Reshaping a minibinder against a plant neddylation protein

A tryptophan, set between an alanine and a proline in a loop, is the landmark of this site on the defective in cullin neddylation protein of flowering plants. Acidic side chains surround it, and the site extends across neighbouring helices. No binding measurements enter this account: every structure and outcome is a prediction.

The target sequence is: MIMVEGISRLCNDLQVDPEDIVMLVISWHMKAATMCEFSRQEFVGGLQSLGVDSLEKLREKIPSMRAELKDELQCFPDKFCEIYNFAFAWAKEKGQKSLALETAIGMWQLLFAEKQWPLIDHWCQFLQARHNKAISRDTWSQLLEFAKTIDPQLSNYDAEGAWPYLIDEFVEYLIENEIVQRRS

The starting binder, with 71 residues and three helices, is: SPEIEAREAELDDLVNRLADSRDRSLAAFVAAGGSVTEFYSLPDNFTLEDLQLLPRIKALRAEIKRRRRAQ

Here is the predicted structure of the unmutated complex.
Amino acid sequence: MIMVEGISRLCNDLQVDPEDIVMLVISWHMKAATMCEFSRQEFVGGLQSLGVDSLEKLREKIPSMRAELKDELQCFPDKFCEIYNFAFAWAKEKGQKSLALETAIGMWQLLFAEKQWPLIDHWCQFLQARHNKAISRDTWSQLLEFAKTIDPQLSNYDAEGAWPYLIDEFVEYLIENEIVQRRS
Amino acid sequence: SPEIEAREAELDDLVNRLADSRDRSLAAFVAAGGSVTEFYSLPDNFTLEDLQLLPRIKALRAEIKRRRRAQ
């Protein structure tokens, strides 16, 4: 049995881009603590979780892994939400409580590439322009909640609601830049 | 401001504690034969700790928002 020494070698064996969301999905099945490495126990556990016994069989599972993250009716499937929540700790530097901004933006772009949420690029631009700080777990979790529950035209957004201040600032950014119409 | 930063640190602690509690609940539910989809469709699967953390998190978000709007 060939020991996998890191994500890079696994990507080569699977013939996938290291930046592919499939690698995050596999890491979730492995319960990997970090994106840079995994133990033999994590790797074996991931294969068992996916119901495969070889790298060739794992590669054949790739299309189904992508499909499980999608909802053609614009819902956020529960597996997507679980993997989204997993990604924060996985991508964070060991010993840190927050996620570096550039890392958070990359992960958001990866996770939402297949979701067709129209505000994700605006959110990332907003953070770079107006916030430019590391991302807390609360910000990470509240963005998903916002994406799940608020219409992209903000028809059901309430500024007096329970949203964190940063979300309110994002909404004002969308209005100020005429990305979304002001509602009376 | 040091007061807003202290509240943000407390909020981060509570959010991480809630995340850990939810992970344990999901793991236990799956170990008992449940599915991930089923777990998230059952809103009565919150623990007592979850129910105590949620209003504290909401209150801290509101307090931080109030303090930032005052500046």
């Amino acid at each position: 049995m060939i020991m996998v020494e890191g994500i890079s070698r696994l990507c080569n064996d699977l013939q996938v881009d290291p930046e592919d969301i499939v690698m995050l999905v596999i890491s979730w099945h492995m319960k990997a603590a970090t994106m840079c490495e995994f133990s033999r126990q994590e790797f074996v556990g991931g294969l068992q979780s996916l119901g495969v016994d070889s790298l060739e069989k794992l590669r054949e599972k790739i299309p189904s892994m992508r499909a499980e993250l999608k909802d053609e009716l614009q819902c956020f499937p529960d597996k997507f939400c679980e993997i989204y929540n997993f990604a924060f700790a996985w991508a964070k530097e060991k010993g840190q409580k927050s996620l570096a901004l550039e890392t958070a933006i990359g992960m958001w772009q990866l996770l939402f590439a297949e979701k067709q949420w129209p505000l994700i690029d605006h959110w990332c631009q907003f953070l770079q322009a107006r916030h430019n700080k590391a991302i807390s777990r609360d910000t990470w979790s509240q963005l998903l909640e916002f994406a799940k529950t608020i219409d992209p035209q903000l028809s059901n957004y309430d500024a007096e609601g329970a949203w964190p201040y940063l979300i309110d600032e994002f909404v004002e950014y969308l209005i100020e830049n005429e990305i979304v119409q002001r509602r009376s | 401001s040091p007061e807003i930063e202290a509240r943000e640190a407390e909020l981060d602690d509570l959010v991480n504690r809630l995340a850990d509690s939810r992970d344990r609940s999901l793991a236990a539910f799956v170990a008992a034969g449940g599915s991930v989809t089923e777990f998230y469709s059952l809103p009565d699967n919150f623990t007592l700790e979850d129910l105590q953390l949620l209003p504290r998190i909401k209150a801290l978000r509101a307090e931080i928002k109030r303090r930032r709007r005052a500046q």

Initially, binder helix 1 lies against the target's R137 and D138, helix 2 meets D78 and E82, and helix 3 follows the loop around W163. Each trial modifies the best design so far, and its substitutions are kept only if predicted binding improves.

Trial 1 makes three substitutions: L to V at position 26, T to E at 37 and R to L at 68. The variant is predicted to gain affinity, and all three are kept. Binder T37 only grazed the target's D78, whereas E37 rests against W28 and forms a salt bridge with K79, a plausible benefit despite repulsion from the target's E68. Binder position 26 shifts from target E82 to K31, and L68 retains the contact with target Y165.

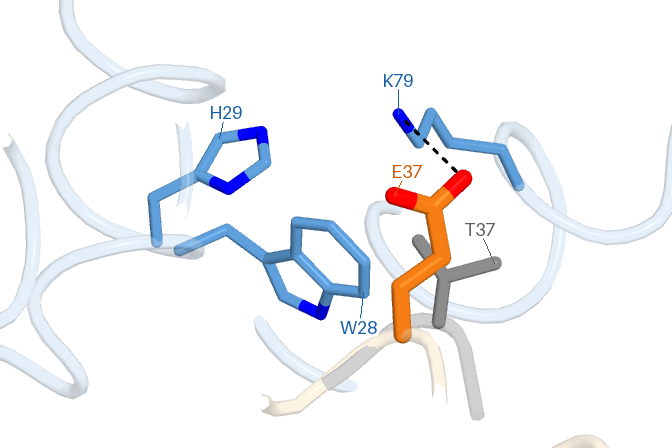
T to E at 37, overlaid on the new pose near target W28 and K79, with the old side chain gray, the new orange and target residues blue. Dashes in these pictures mark polar contacts in a single prediction; the text goes by what most predictions agree on, which may be fewer bonds.

Trial 2 changes R to M at position 61 and L to M at 68. According to the model, binding decreases sharply, and the binder has no reliable placement. Binder R61 formed a salt bridge with target D138, which neutral methionine cannot reproduce.

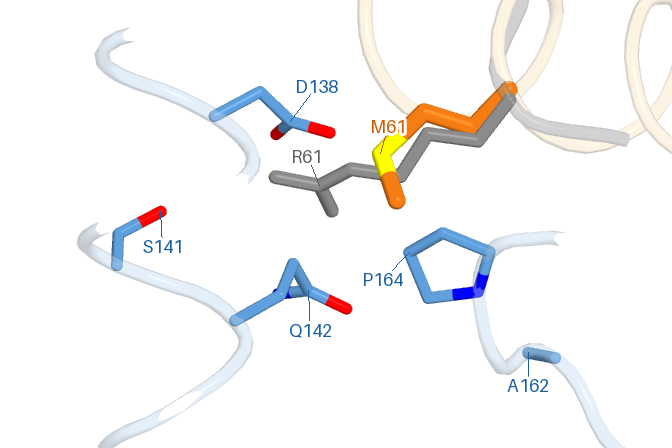
R to M at 61, overlaid on the earlier pose near target D138 and Q142.

Trial 3 changes A to I at position 62 and L to M at 68. The predicted outcome is an improvement, and both are kept. The larger I62 reaches target A162, probably burying more nonpolar surface, while M68 stays against Y165. Binder K58 and R61 also gain contact with A162, R61 through a backbone hydrogen bond, although binder R69 leaves Y165. Since M68 is tolerated here, suspicion for trial 2 falls on losing R61.

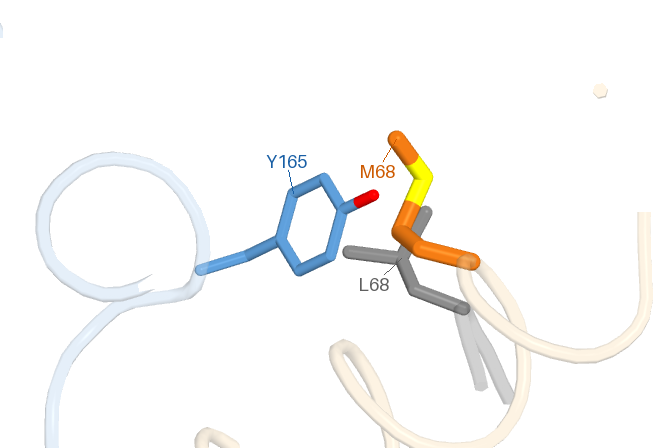
L to M at 68, beside target Y165.

Trial 4 changes V to I at position 36, Y to F at 40 and M to R at 68. The variant shows reduced binding in the model. The three positions still touch target W28, E82 and Y165 respectively, so the contacts do not explain the decline.

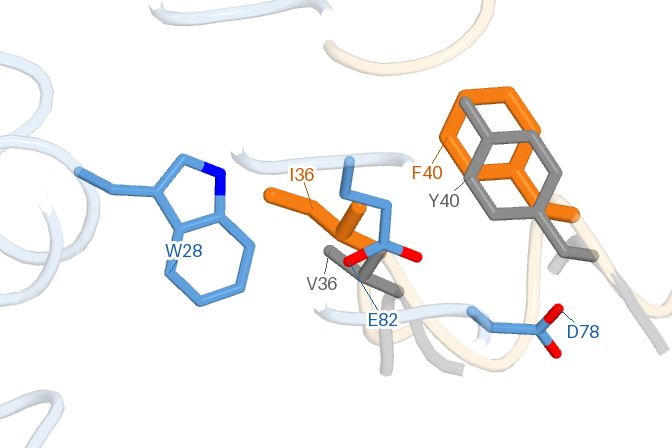
V to I at 36 and Y to F at 40, near target W28, D78 and E82.

Trial 5 changes K to R at position 65 and R to E at 69. Judged against the best design so far, the pair confers greatly diminished predicted binding, with no dependable pose. Binder K65 donated hydrogen bonds to the target backbone at A159, G161 and W163 and paired with D168, an arrangement that bulkier arginine may not fit. Binder R69 paired with target E160 and D168, which glutamate would repel.

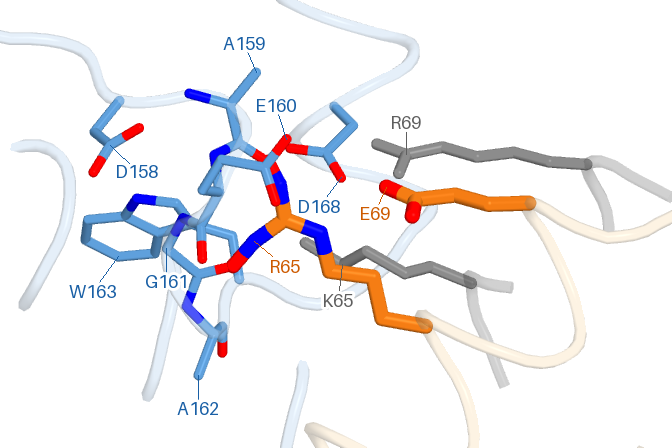
K to R at 65 and R to E at 69, near target E160, W163 and D168.

Trial 6 changes E to Y at position 37 and R to K at 69. The computed result is much weaker binding. Neither new residue holds a steady contact, so the salt bridges to target K79, E160 and D168 from these positions disappear. Lysine preserves charge but perhaps lacks arginine's reach.

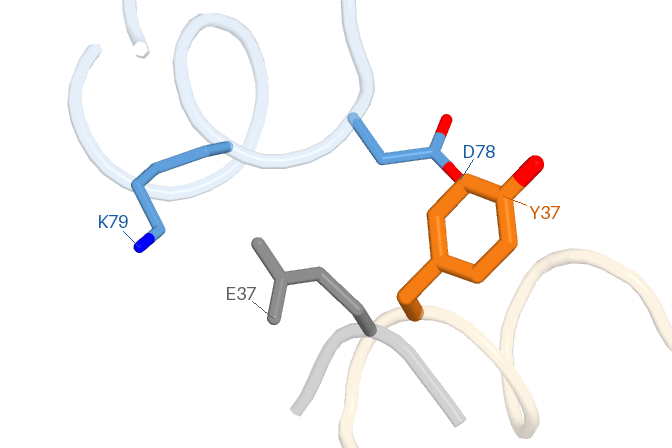
E to Y at 37, near target D78 and K79.

Trial 7 changes D to Q at position 12, Y to H at 40 and R to L at 61. The variant is expected to lose much affinity, and its position is uncertain. Binder D12 was peripheral and Y40 lay against target E82. The likeliest cost is at 61, where leucine can neither pair with target D138 nor hydrogen bond to Q142 and A162.

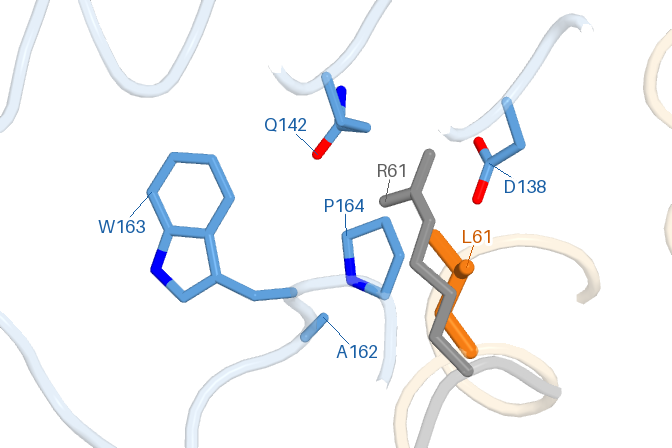
R to L at 61, overlaid on the earlier pose near target D138, Q142 and A162.

Trial 8 changes L to Y at position 11 and I to V at 62. According to the model, binding falls steeply, and no trustworthy complex emerges. Tyrosine may crowd target D138, where binder L11 rested, while valine may cover target A162 less well.

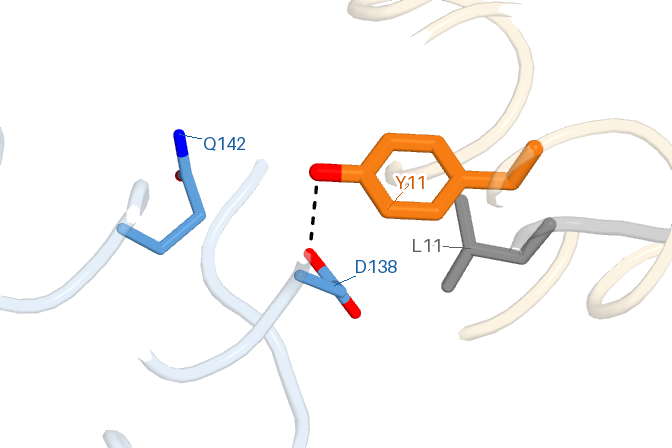
L to Y at 11, near target D138 and Q142.

Trial 9 changes D to N at position 12 and E to D at 37. The predicted outcome is a large decline. Position 12 remains marginal, but binder D37 loses the bridge to target K79 and lies near the like-charged D78. Side-chain length appears to matter alongside charge.

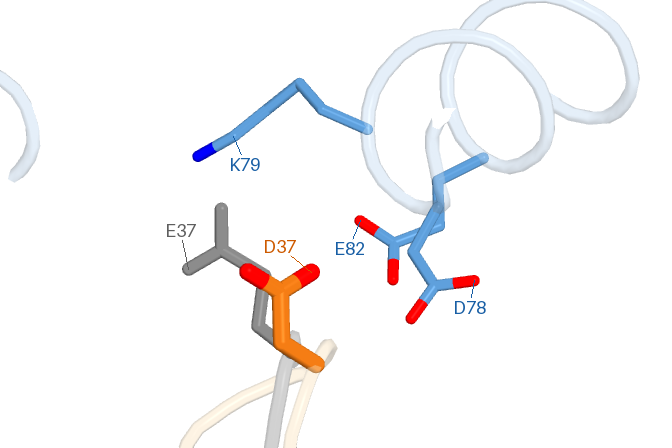
E to D at 37, near target D78 and K79.

Trial 10 changes R to T at position 61 and I to W at 62. The variant shows greatly reduced predicted binding and cannot be placed with confidence. Short, neutral threonine cannot replace the bridge to target D138, and tryptophan may be too large beside A162.

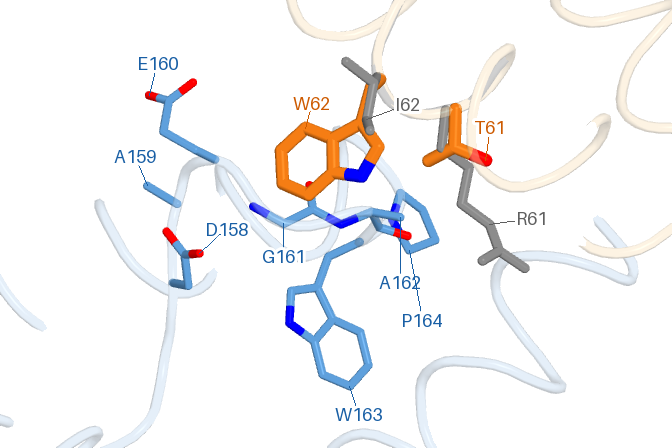
R to T at 61 and I to W at 62, overlaid on the earlier pose near target A162 and P164.

Trial 11 changes D to G at position 12 and K to N at 58. Against the best design so far, these confer diminished predicted binding. Binder N58 still touches target A162, and G12 loses only glancing contacts with K97 and R137. Glycine may destabilize helix 1, but the contacts say little.

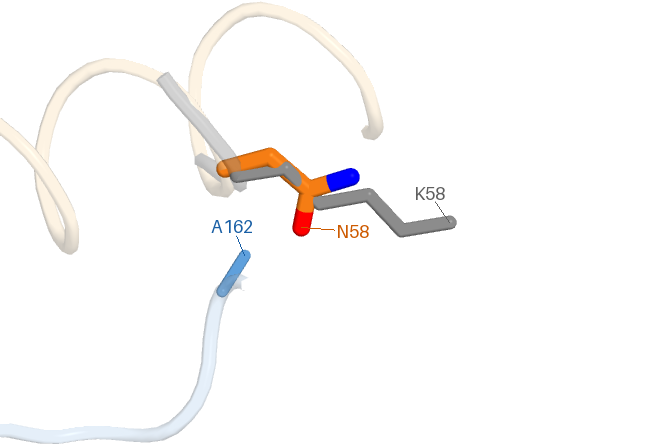
K to N at 58, beside target A162.

Trial 12 changes E to K at position 37 and R to E at 61. Computed binding is far weaker, with no settled pose. Both reversals would turn a salt bridge into repulsion, at target K79 and D138 respectively.

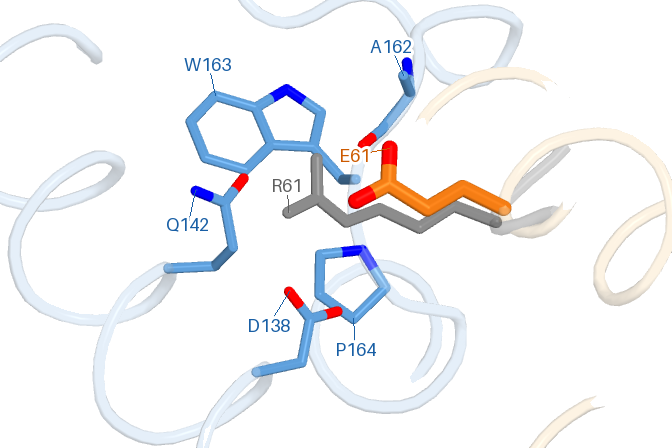
R to E at 61, overlaid on the earlier pose near target D138 and Q142.

Trial 13 changes V to R at position 36, K to L at 65 and M to V at 68. The variant is predicted to lose much affinity, and its docking is unresolved. Leucine lacks the amino group that engaged the target loop and D168. The other substitutions could disturb packing against target W28 and Y165.

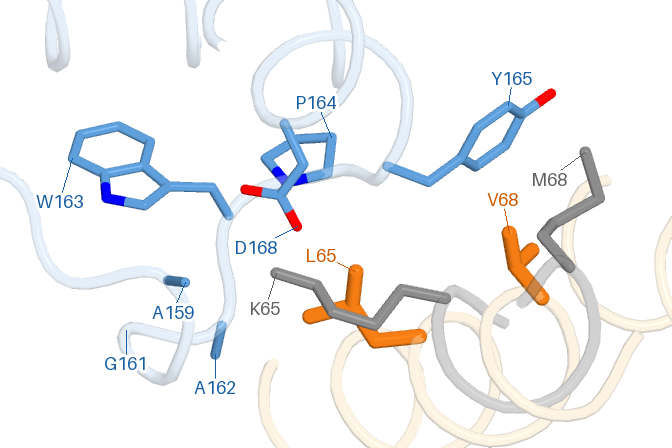
K to L at 65 and M to V at 68, near target W163, Y165 and D168.

Trial 14 changes L to S at position 18, D to Y at 44 and M to R at 68. According to the model, binding decreases greatly, leaving the pose in doubt. Only binder M68 had a steady contact, with target Y165. Losing L18 might loosen the binder's own fold.

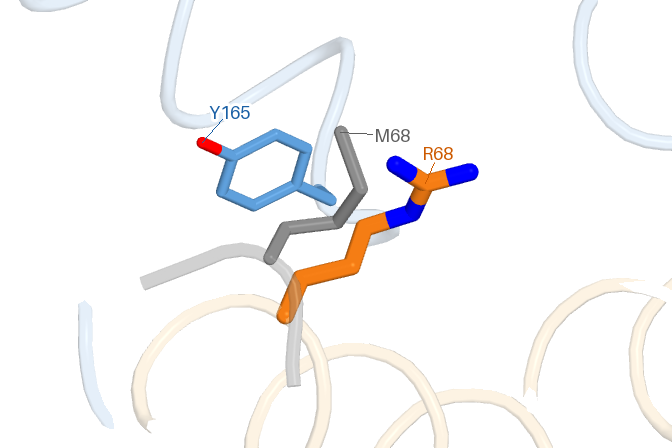
M to R at 68, beside target Y165.

Trial 15 changes V to L at position 26, E to T at 37 and M to R at 68. The predicted outcome is a steep decline. These reversions leave binder L26 without steady contact and R68 against target Y165. Binder T37 merely brushes target W28, so the lost K79 bridge is a likely contributor.

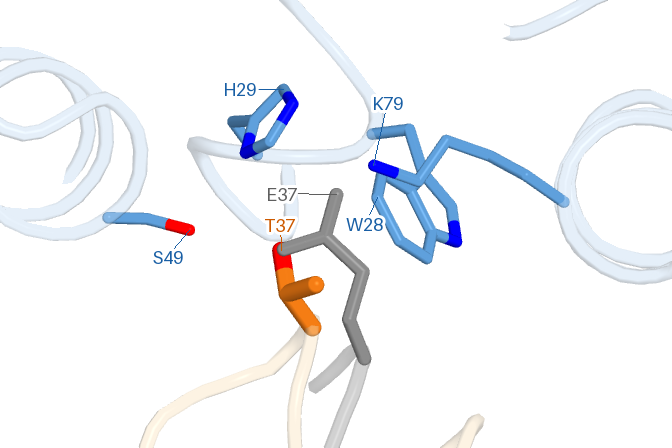
E to T at 37, overlaid on the new pose near target W28 and K79.

Trial 16 changes F to Y at position 39 and N to P at 45. The variant shows reduced binding in the model. Neither position steadily touches the target before or after, so any effect is presumably indirect.

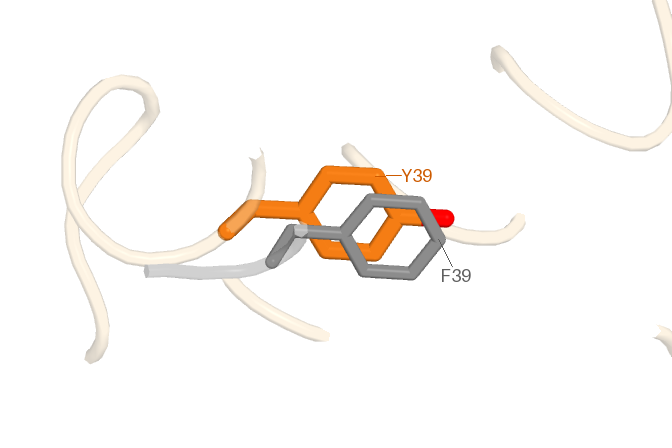
F to Y at 39, overlaid on the new pose, with no target residue close enough to draw.

Trial 17 changes N to D at position 16 and V to I at 36. Against the best design so far, these confer improved predicted binding, and both are kept. Binder N16 hydrogen bonded to target R137, whereas negatively charged D16 forms salt bridges with R137 and K97. Binder I36 extends its contact from target W28 to D78 and E82, and V26 now meets E82. I36 also appeared in trial 4, so its separate value remains uncertain.

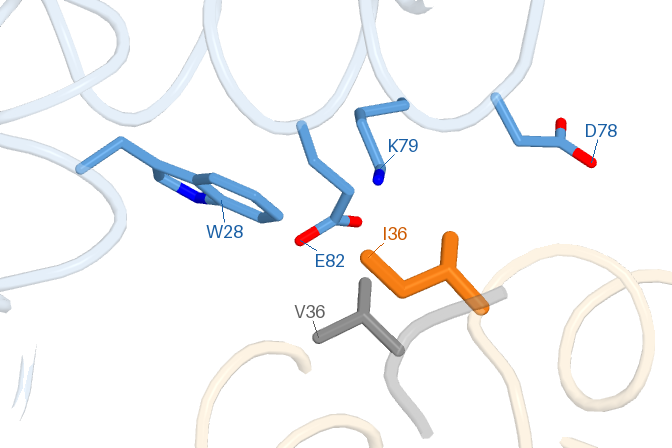
V to I at 36, near target W28, D78 and E82.

Trial 18 changes D to N at position 16 and Y to F at 40. Computed binding is weaker. Binder N16 trades the salt bridges for a hydrogen bond to target R137. F40, lacking a hydroxyl, loses the hydrogen bond to target E82, along with contact to D78. Gains elsewhere, including a bridge from binder R69 to target E160, apparently do not compensate.

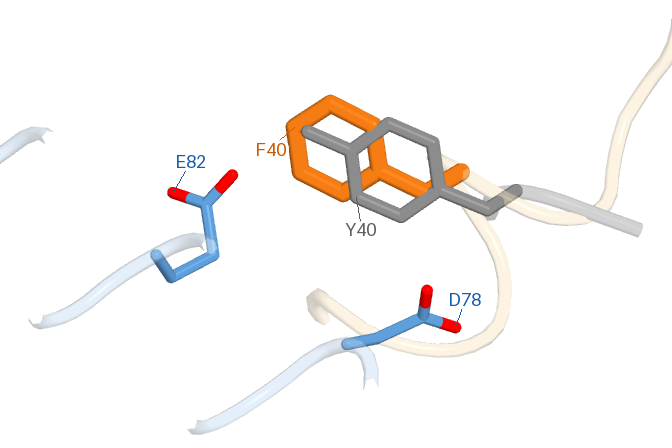
Y to F at 40, near target D78 and E82.

The best design overall comes from trial 17. It carries D16, V26, I36, E37, I62 and M68, has a confidently modelled interface, and is predicted to bind far better than the start.

Its sequence is: SPEIEAREAELDDLVDRLADSRDRSVAAFVAAGGSIEEFYSLPDNFTLEDLQLLPRIKALRIEIKRRMRAQ

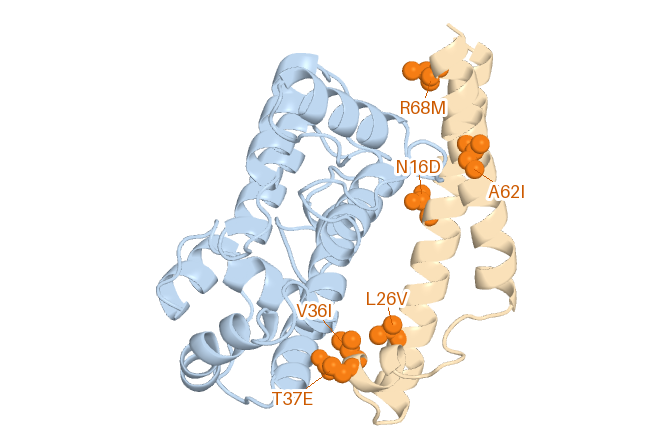
The final complex, with the target pale blue, the binder pale orange and side chains that differ from the start as orange spheres.

The predictions favor a binder that offers positive charges and hydrogen bond donors along helix 3: R61 for target D138, Q142 and the A162 backbone, K65 for the loop backbone and D168, and R69 for D168. Nonpolar side chains of moderate size suit the neighbouring contacts, with binder L11 against target D138, I36 against W28, I62 against A162 and M68 against Y165.

They also favor aspartate at binder position 16, facing target K97 and R137, and tyrosine at 40, whose hydroxyl reaches E82. Glutamate is preferred at 37, although its bridge to target K79 is not among the final design's contacts. Because substitutions always came in groups, these individual preferences are inferences. The changes to avoid are removing or reversing the charges at 61, 65 and 69, assuming that like-charged residues are interchangeable, and placing large aromatics at 11 or 62.